The binder covered a surface of endoribonuclease YbeY where helices and loops brought together leucines, phenylalanines and a methionine, bordered by lysines. All structures and binding effects described here were computed, and none was measured.

Target sequence: MKFDIVFRNQTGYKKFKESFFKAVLNTAFEVLKFKKNIELSVNLVSEKDISRLNKKYRGLNKTTDVLSFPLGEHKSYDILPLGDIFICPGFAVKEAAKLNIAIEKEMAWLAIHGVLHLLGFDHEKSKKAAGKMSKTEQLILKKWENRI

Starting binder: MAESIGADGLTEDQQVALLLAQMLRVLVGNVLDLSDPEDRAAFEELDRELEGMTAEEVEARLERFARENPENAEVVAAILQ

Co-folded model of the target and the binder:
């Protein structure tokens, strides 16, 4: 399985590079048994920018909540374009400190969580659904941790 | 009773059913070759089958999928915990 990531960092926080997210998300796609080439973007943004994008991103999440395996659309390409993930390292640092976990683990979880949402996994209003999604995220996260 | 209905009008069981169905669609789509018309027809039949299923029915369908596709057993087991 091959995939392409478009990585943009629009913050002053330089700890996490494209290679970090590529390793995390490659693990996610291997767990889910993807065979096709996948294309997506990972964008690191400020707290101000993610608040602004939350309104716009909720609309994008609404459109990405639909599983899109266009049956004829990709047969001439071997690429599945999933969409865009936005992460705020400033919130992630605060949350990791609050939870007393490594920032690397929090950032990996955010990337995994974002990709599951792009695949249409929605748990927003159900604790049972959130629990099922969390089990999937934990499997992926554990597999990624075992590789590092 | 109102506690069982979320803001979008779906019960908790309906929301779980939708999530599990989506997980199954992703896993099945990754086993099939959707450029093959026979596999595409099978995927479309699965999509119709899942419509209206309860969470328990989708769980059973995931279990059957795992038995038929042992390489997916670990991820299905995690989903169904």
């Amino acid at each position: 399985m091959k995939f392409d990531i478009v990585f943009r960092n629009q913050t002053g926080y330089k700890k996490f590079k494209e290679s970090f997210f590529k390793a995390v998300l490659n693990t996610a796609f291997e767990v889910l048994k993807f065979k096709k080439n996948i294309e997506l973007s990972v964008n690191l943004v400020s707290e101000k920018d993610i608040s602004r994008l939350n309104k716009k991103y909720r609309g994008l999440n609404k459109t990405t909540d639909v599983l899109s395996f266009p049956l004829g659309e990709h047969k001439s390409y071997d690429i599945l374009p999933l969409g865009d993930i936005f992460i705020c390292p400033g919130f992630a640092v605060k949350e990791a400190a609050k939870l007393n976990i490594a920032i690397e683990k929090e950032m990996a979880w955010l990337a995994i969580h974002g990709v599951l949402h792009l695949l249409g996994f929605d748990h927003e209003k159900s604790k049972k659904a959130a629990g099922k999604m969390s089990k999937t995220e934990q499997l992926i996260l554990k597999k990624w941790e075992n590789r590092i | 009773m109102a506690e069982s209905i979320g803001a979008d009008g779906l019960t908790e069981d309906q929301q779980v059913a939708l999530l599990l169905a989506q997980m199954l669609r992703v896993l099945v789509g990754n086993v099939l070759d959707l450029s093959d018309p026979e596999d595409r027809a099978a995927f479309e039949e699965l999509d119709r089958e899942l419509e209206g299923m309860t969470a328990e029915e989708v769980e059973a369908r995931l279990e059957r999928f795992a038995r038929e596709n042992p390489e997916n057993a670990e991820v299905v087991a995690a989903i169904l915990q």

Binder helix 2 laid L19, M23, V26 and L27 across a hydrophobic patch that included target L32, F34, F121 and M133. From helix 5, binder E74, V75 and A78 gathered around target L139. Each mutant carried edits to the running best, which was initially this starting binder, and was compared with it.

The first mutant combined L27M and V31L in helix 2 with L34I in a loop. Binder L27 had rested against target L32, binder V31 had grazed target K35, and binder L34 had no regular partner. The set was expected to hurt badly and was dropped. The binder could no longer be placed reliably, perhaps because flexible methionine fitted the patch less well than leucine, though no edit was tested alone.

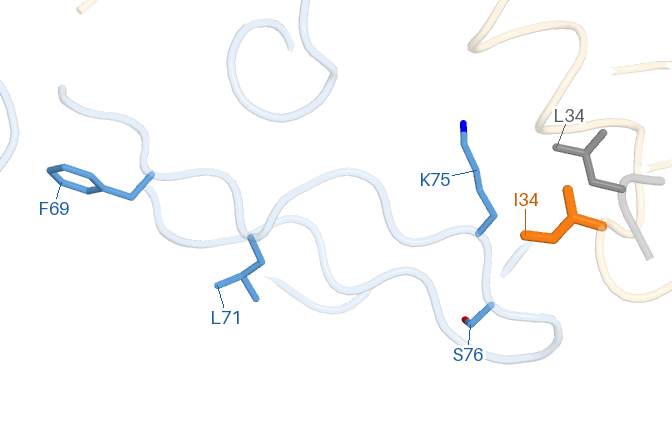
L34I is shown near target F69, L71, K75 and S76, with the old side chain gray, the new one orange and target residues blue. Throughout, dashed lines are the polar contacts of just the one model drawn; only those that persist from model to model count as bonds in the text.

Next came N30Q in helix 2, E44S in helix 3 and I79V in helix 5. Binder N30 had hydrogen-bonded to the backbone of target L32 and lain against target K33 and F34. Binder E44 had no lasting contact, and I79 only brushed target K132 and T136. Together the edits were expected to hurt greatly, and none was kept. No dependable binding geometry emerged. Glutamine's extra carbon may have pushed the amide out of hydrogen-bonding position.

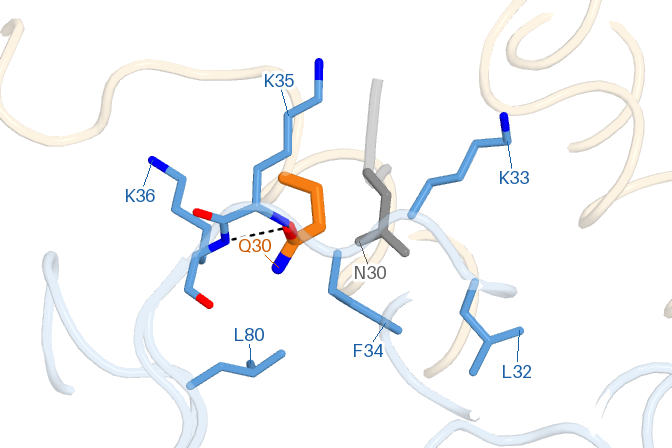
N30Q is shown with target L32, K33, F34 and K35.

A55P in helix 4 came with N72S and I79F in helix 5. Binder A55 had no consistent target contact, N72 skimmed target K33, and I79 just reached target K132 and T136. This mutant was expected to help, and it became the running best. Binder F79 now lay against target K132, binder M23 reached target L32, and binder E71 formed a backbone hydrogen bond with target K33. Binder E12 lost its hydrogen bond to target K128, and binder V16 left target A129. The larger ring plausibly covered more of the lysine's hydrocarbon stem, but this comparison could not divide the credit.

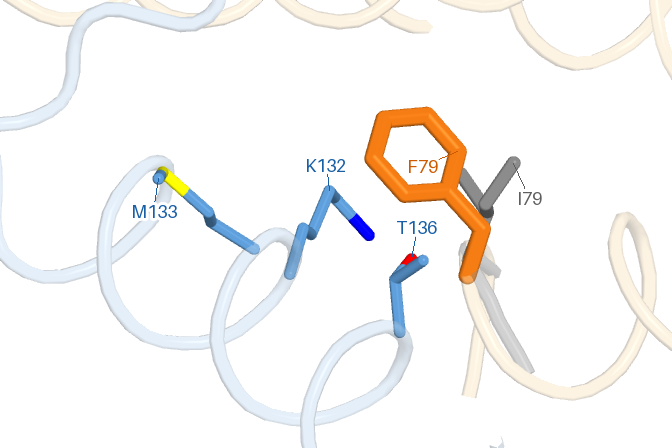
I79F appears beside target K132, M133 and T136.

A2S changed a helix 1 alanine that had no persistent contact with the target. It was expected to make little difference and was not adopted. The serine found no partner either, as seemed reasonable for a small change away from the interface, although binder V16 regained target A129.

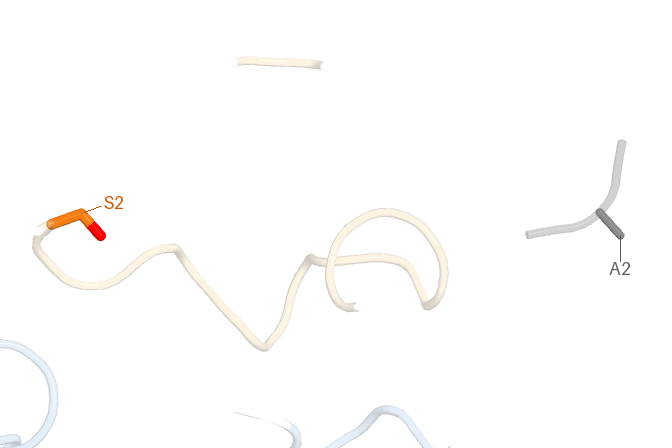
A2S is shown with the old binder laid onto the new pose and no target residue close enough to draw.

Another mutant joined L19K, E71L and Q81L. Binder L19, in helix 2, had sat against target F121 and A129. Binder E71 had its backbone hydrogen bond with target K33, and the terminal Q81 lightly touched target K132 and K135. These edits were expected to hurt severely and were discarded. The prediction gave no trustworthy complex. A likely contributor was the cost of burying lysine's charge against a phenylalanine, on a surface already rich in positive charge.

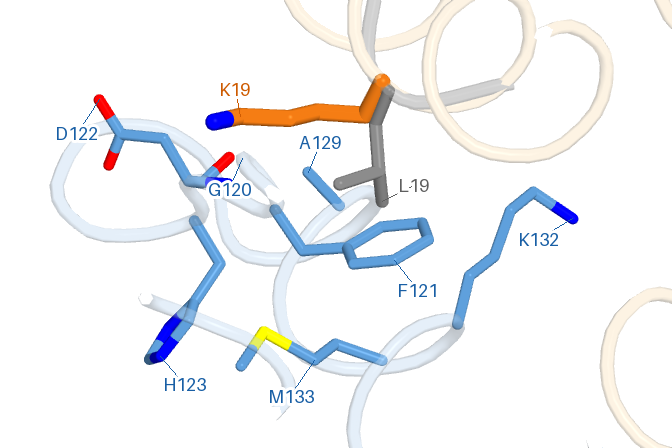
L19K is overlaid on the earlier pose near target F121, D122, A129 and M133.

M1R, Q15G and S72T were tried together. The binder's terminal M1 had no regular partner, Q15 in helix 2 leaned on target K125 and S126, and binder S72 grazed target K33. The combination was expected to hurt considerably, so the running best stood. Binder G15 only brushed target S126 and A129, while R1 and T72 behaved like the residues they replaced. Binder E59 lost its salt bridge to target K132, although binder L10 reached target K125 and binder E12 bonded to the backbone of target K127 and K128. Glycine may have both removed packing and loosened the helix.

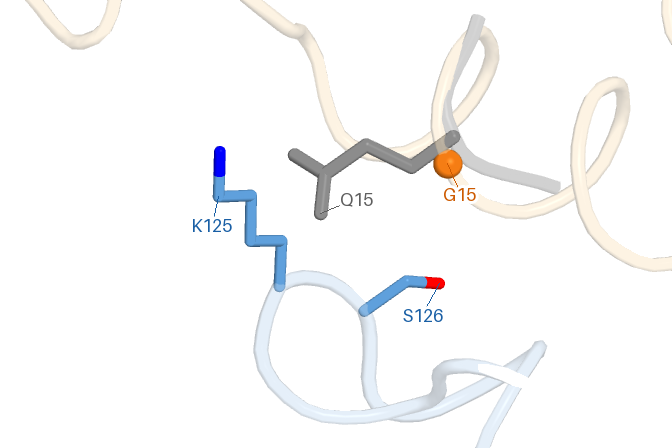
Q15G is shown next to target K125 and S126.

V75E replaced a helix 5 valine that nestled against target V31 and L139. On its own, it was expected to hurt badly, and valine stayed. The mutant had no reliable placement, probably because a carboxylate would have to shed water to sit against two nonpolar side chains.

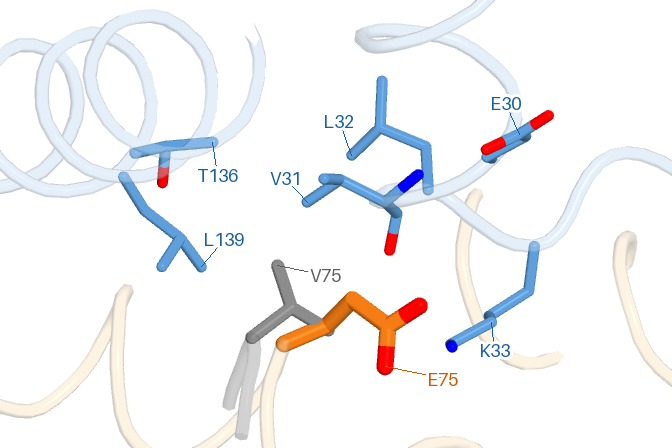
V75E is overlaid on the earlier pose among target V31, L32, T136 and L139.

F79I restored isoleucine where the binder's helix 5 phenylalanine had lain against target K132. The reversal was expected to hurt greatly, and F79 was retained. No convincing complex was found. This isolated the value of phenylalanine alongside binder P55 and S72, and suggested that isoleucine lacked the ring's reach. The contacts did not explain why the starting binder had coped with isoleucine.

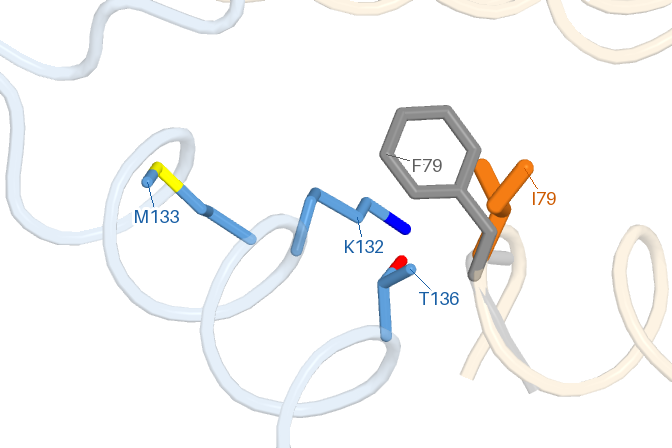
F79I appears with target K132, M133 and T136.

Q15R exchanged the helix 2 glutamine that rested on target K125 and S126. It was expected neither to help nor to hurt appreciably, and glutamine remained. Arginine touched the same two residues. Taken with the glycine mutant, this suggested that a long side chain mattered more here than its particular tip.

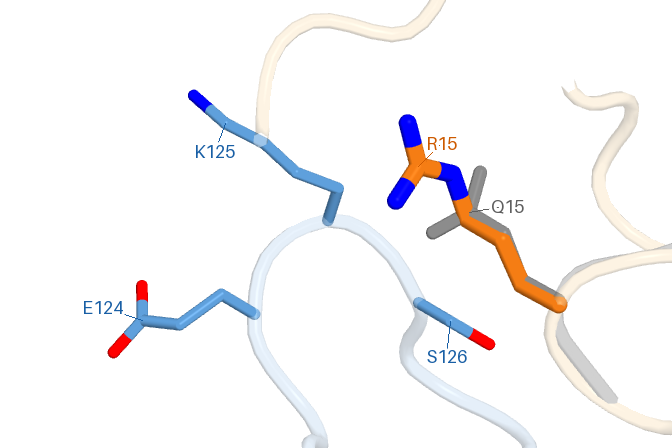
Q15R is shown near target E124, K125 and S126.

A7R, L20F and R40F altered helices 1, 2 and 3, where the old residues had contacted target K125, K132 and Y77, respectively. The trio was expected to hurt severely and was set aside. The binder's position became uncertain. Arginine might have repelled the nearby lysine, or phenylalanine at position 20 might have crowded the interface, but the causes could not be separated.

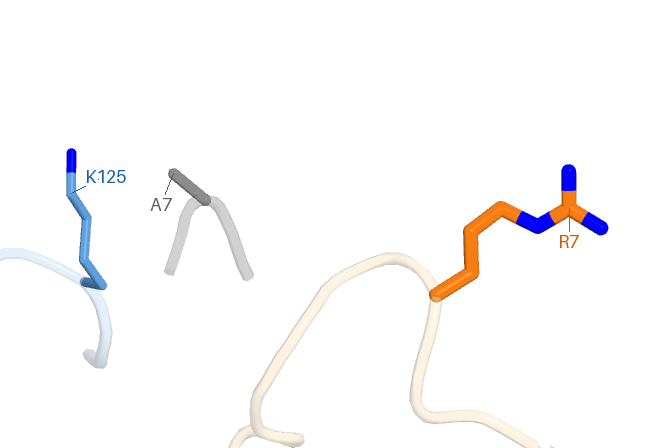
A7R is overlaid on the earlier pose beside target K125.

L20A shortened the helix 2 leucine that lay against target K132. This edit was expected to help and was carried forward. Alanine made no lasting contact, and binder E59 lost its salt bridge to target K132. In exchange, binder E12 hydrogen-bonded to the backbone of target K128, binder D13 formed a salt bridge with the same lysine, and binder V16 met target A129. Removing bulk probably let the start of helix 2 settle more favorably against the target.

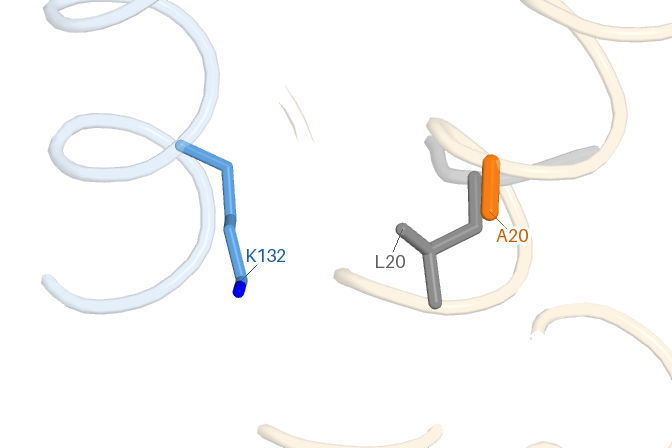
L20A is shown with target K132.

Q22N and V26K in helix 2 were combined with E74D in helix 5. Binder Q22 had hydrogen-bonded to the backbone of target L119 and touched target G120 and F121. Binder V26 had sat against target F34 and F121, while binder E74 rested on target L139 and formed a salt bridge with target K143. The mutant was expected to hurt a great deal and went no further. It yielded no dependable pose. Charge in the aromatic patch and shortened reach at two polar contacts were both plausible causes.

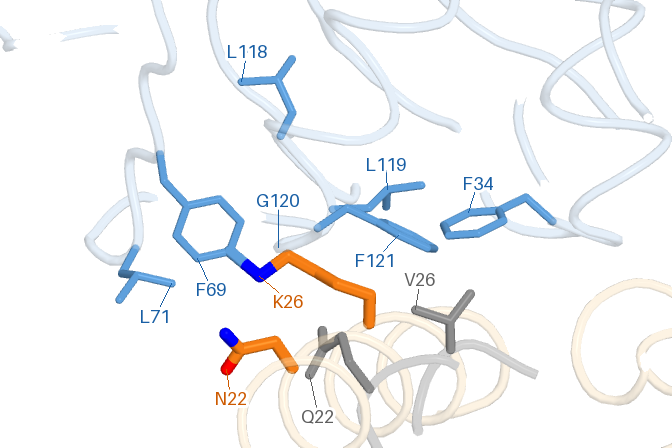
V26K and Q22N appear with target F34, L119, G120 and F121.

D33W placed tryptophan in a binder loop where aspartate had no consistent target partner. It was expected to hurt badly, leaving the running best unchanged. The complex could not be modelled with confidence, and the old contacts did not explain why. The loop may have needed aspartate for its shape or lacked room for the large ring.

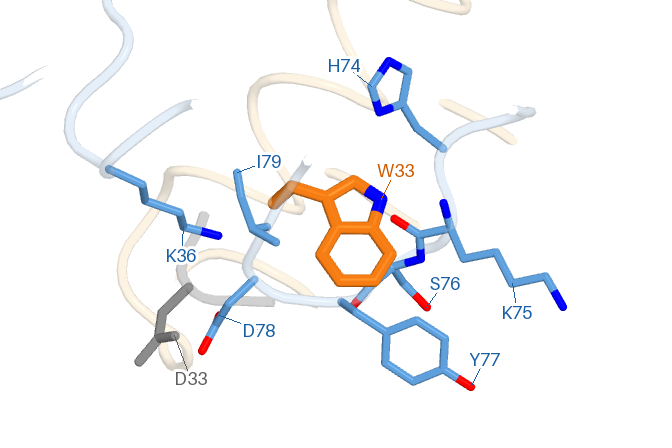
D33W is overlaid on the earlier pose near target K36, K75, S76 and Y77.

A2S returned, this time with V31A in helix 2 and A41R in helix 3. None of the three old residues held a steady target contact in the running best. The group was expected to help, and all three edits were kept. Binder A31 just reached target K35, while S2 and R41 had no regular partners, so the contacts left the gain unexplained. A2S had been neutral in an earlier background, which pointed tentatively toward the other two edits.

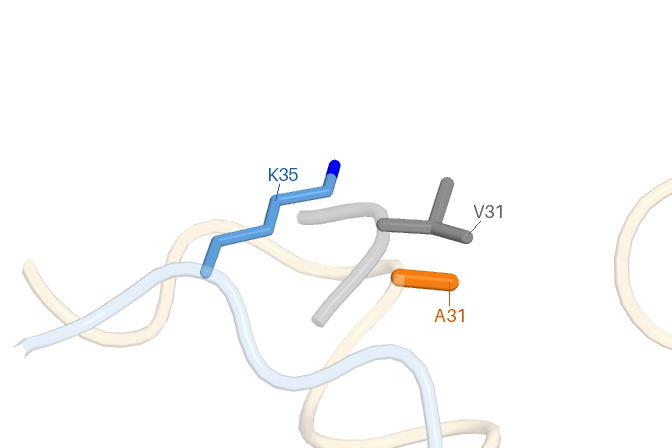
V31A is shown beside target K35.

E12Y replaced a helix 2 glutamate that lay against target S126 and K128, hydrogen-bonding to the serine and to the lysine's backbone. The swap was expected to hurt greatly and was rejected. No reliable arrangement remained. A bulky, neutral tyrosine probably could not reproduce the bonds that a carboxylate accepted at the start of this target helix.

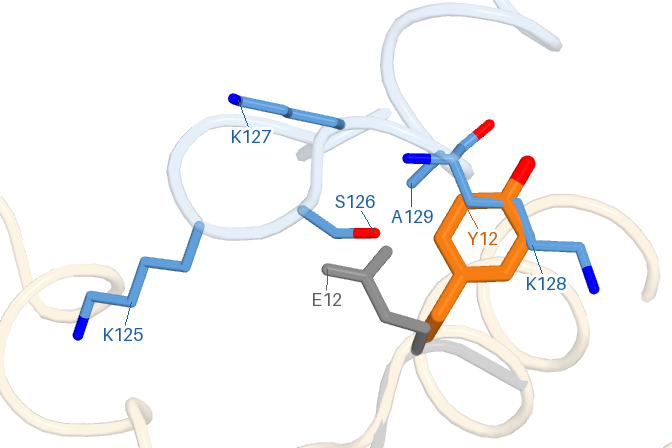
E12Y is overlaid on the earlier pose with target S126, K127 and K128.

Q22L, N30D and Q81Y changed three amides. In helix 2, binder Q22 had bonded to the backbone of target L119 beside target F121, and binder N30 to that of target L32 beside target K33 and F34. The terminal Q81 had packing and a backbone hydrogen bond with target K135. This set was expected to hurt severely and was not kept. The binder had no credible placement. Neither leucine nor charged aspartate can donate a side-chain hydrogen bond, so two backbone anchors may have been lost together.

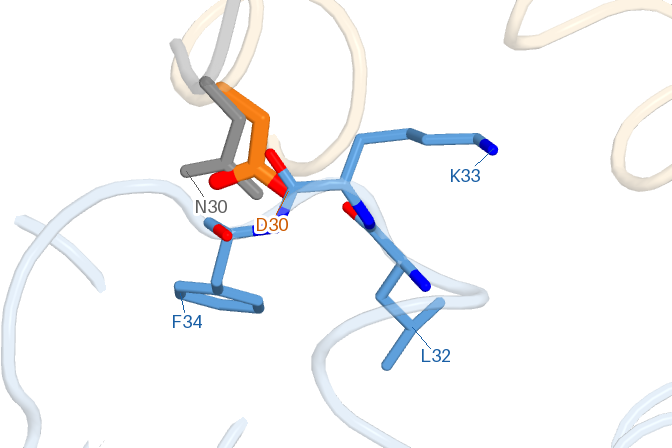
N30D is overlaid on the earlier pose by target L32, K33 and F34.

D8S changed a helix 1 aspartate that only skimmed target K125. Binding was expected to stay much the same, so aspartate remained. Serine made no lasting contact, suggesting that the glancing one had contributed little.

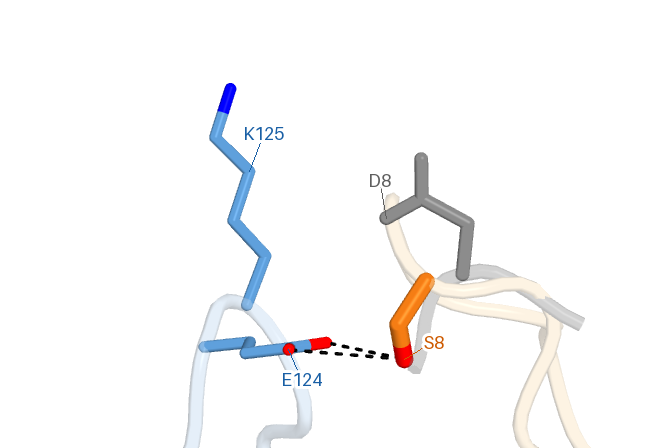
D8S is shown near target E124 and K125.

The best design overall carried A2S, L20A, V31A, A41R, A55P, N72S and I79F. It was predicted to be far better than the start, with a confidently modelled interface.

Final binder: MSESIGADGLTEDQQVALLAAQMLRVLVGNALDLSDPEDRRAFEELDRELEGMTPEEVEARLERFARENPESAEVVAAFLQ

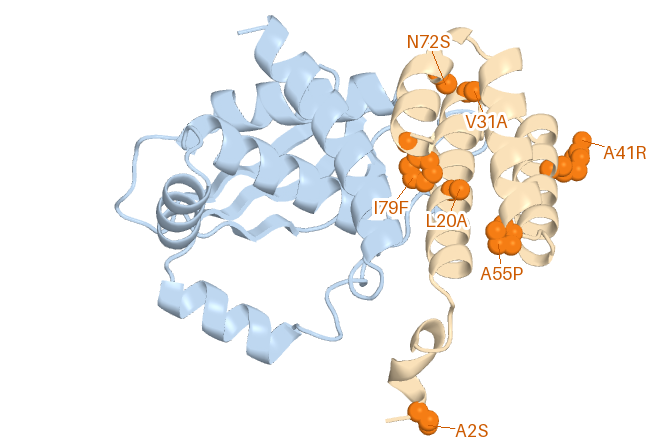
The whole final complex is shown with the target pale blue, the binder pale orange and side chains that differ from the start as orange spheres.

On this target, the predictions favored a nonpolar stripe along binder helix 2, with L19, M23, V26 and L27 covering target L32, F34, F121 and M133. Helix 5 extended it with a hydrophobic V75 against target V31 and L139, and an aromatic F79 against target K132 and M133. Around this core, the favored design used amides at binder 22 and 30 to bond with the target backbone, and acids at binder 12, 13 and 74 to engage target S126, K128 and K143. Binder position 15 accepted either glutamine or arginine, while position 20 did better with alanine than with leucine.

Single edits gave the firmest support to binder E12, A20, V75 and F79, and warned against tryptophan at binder 33. Combined edits argued less directly against lysine in the nonpolar stripe, glycine at binder 15, and changes to the length or hydrogen-bonding character of the polar anchors.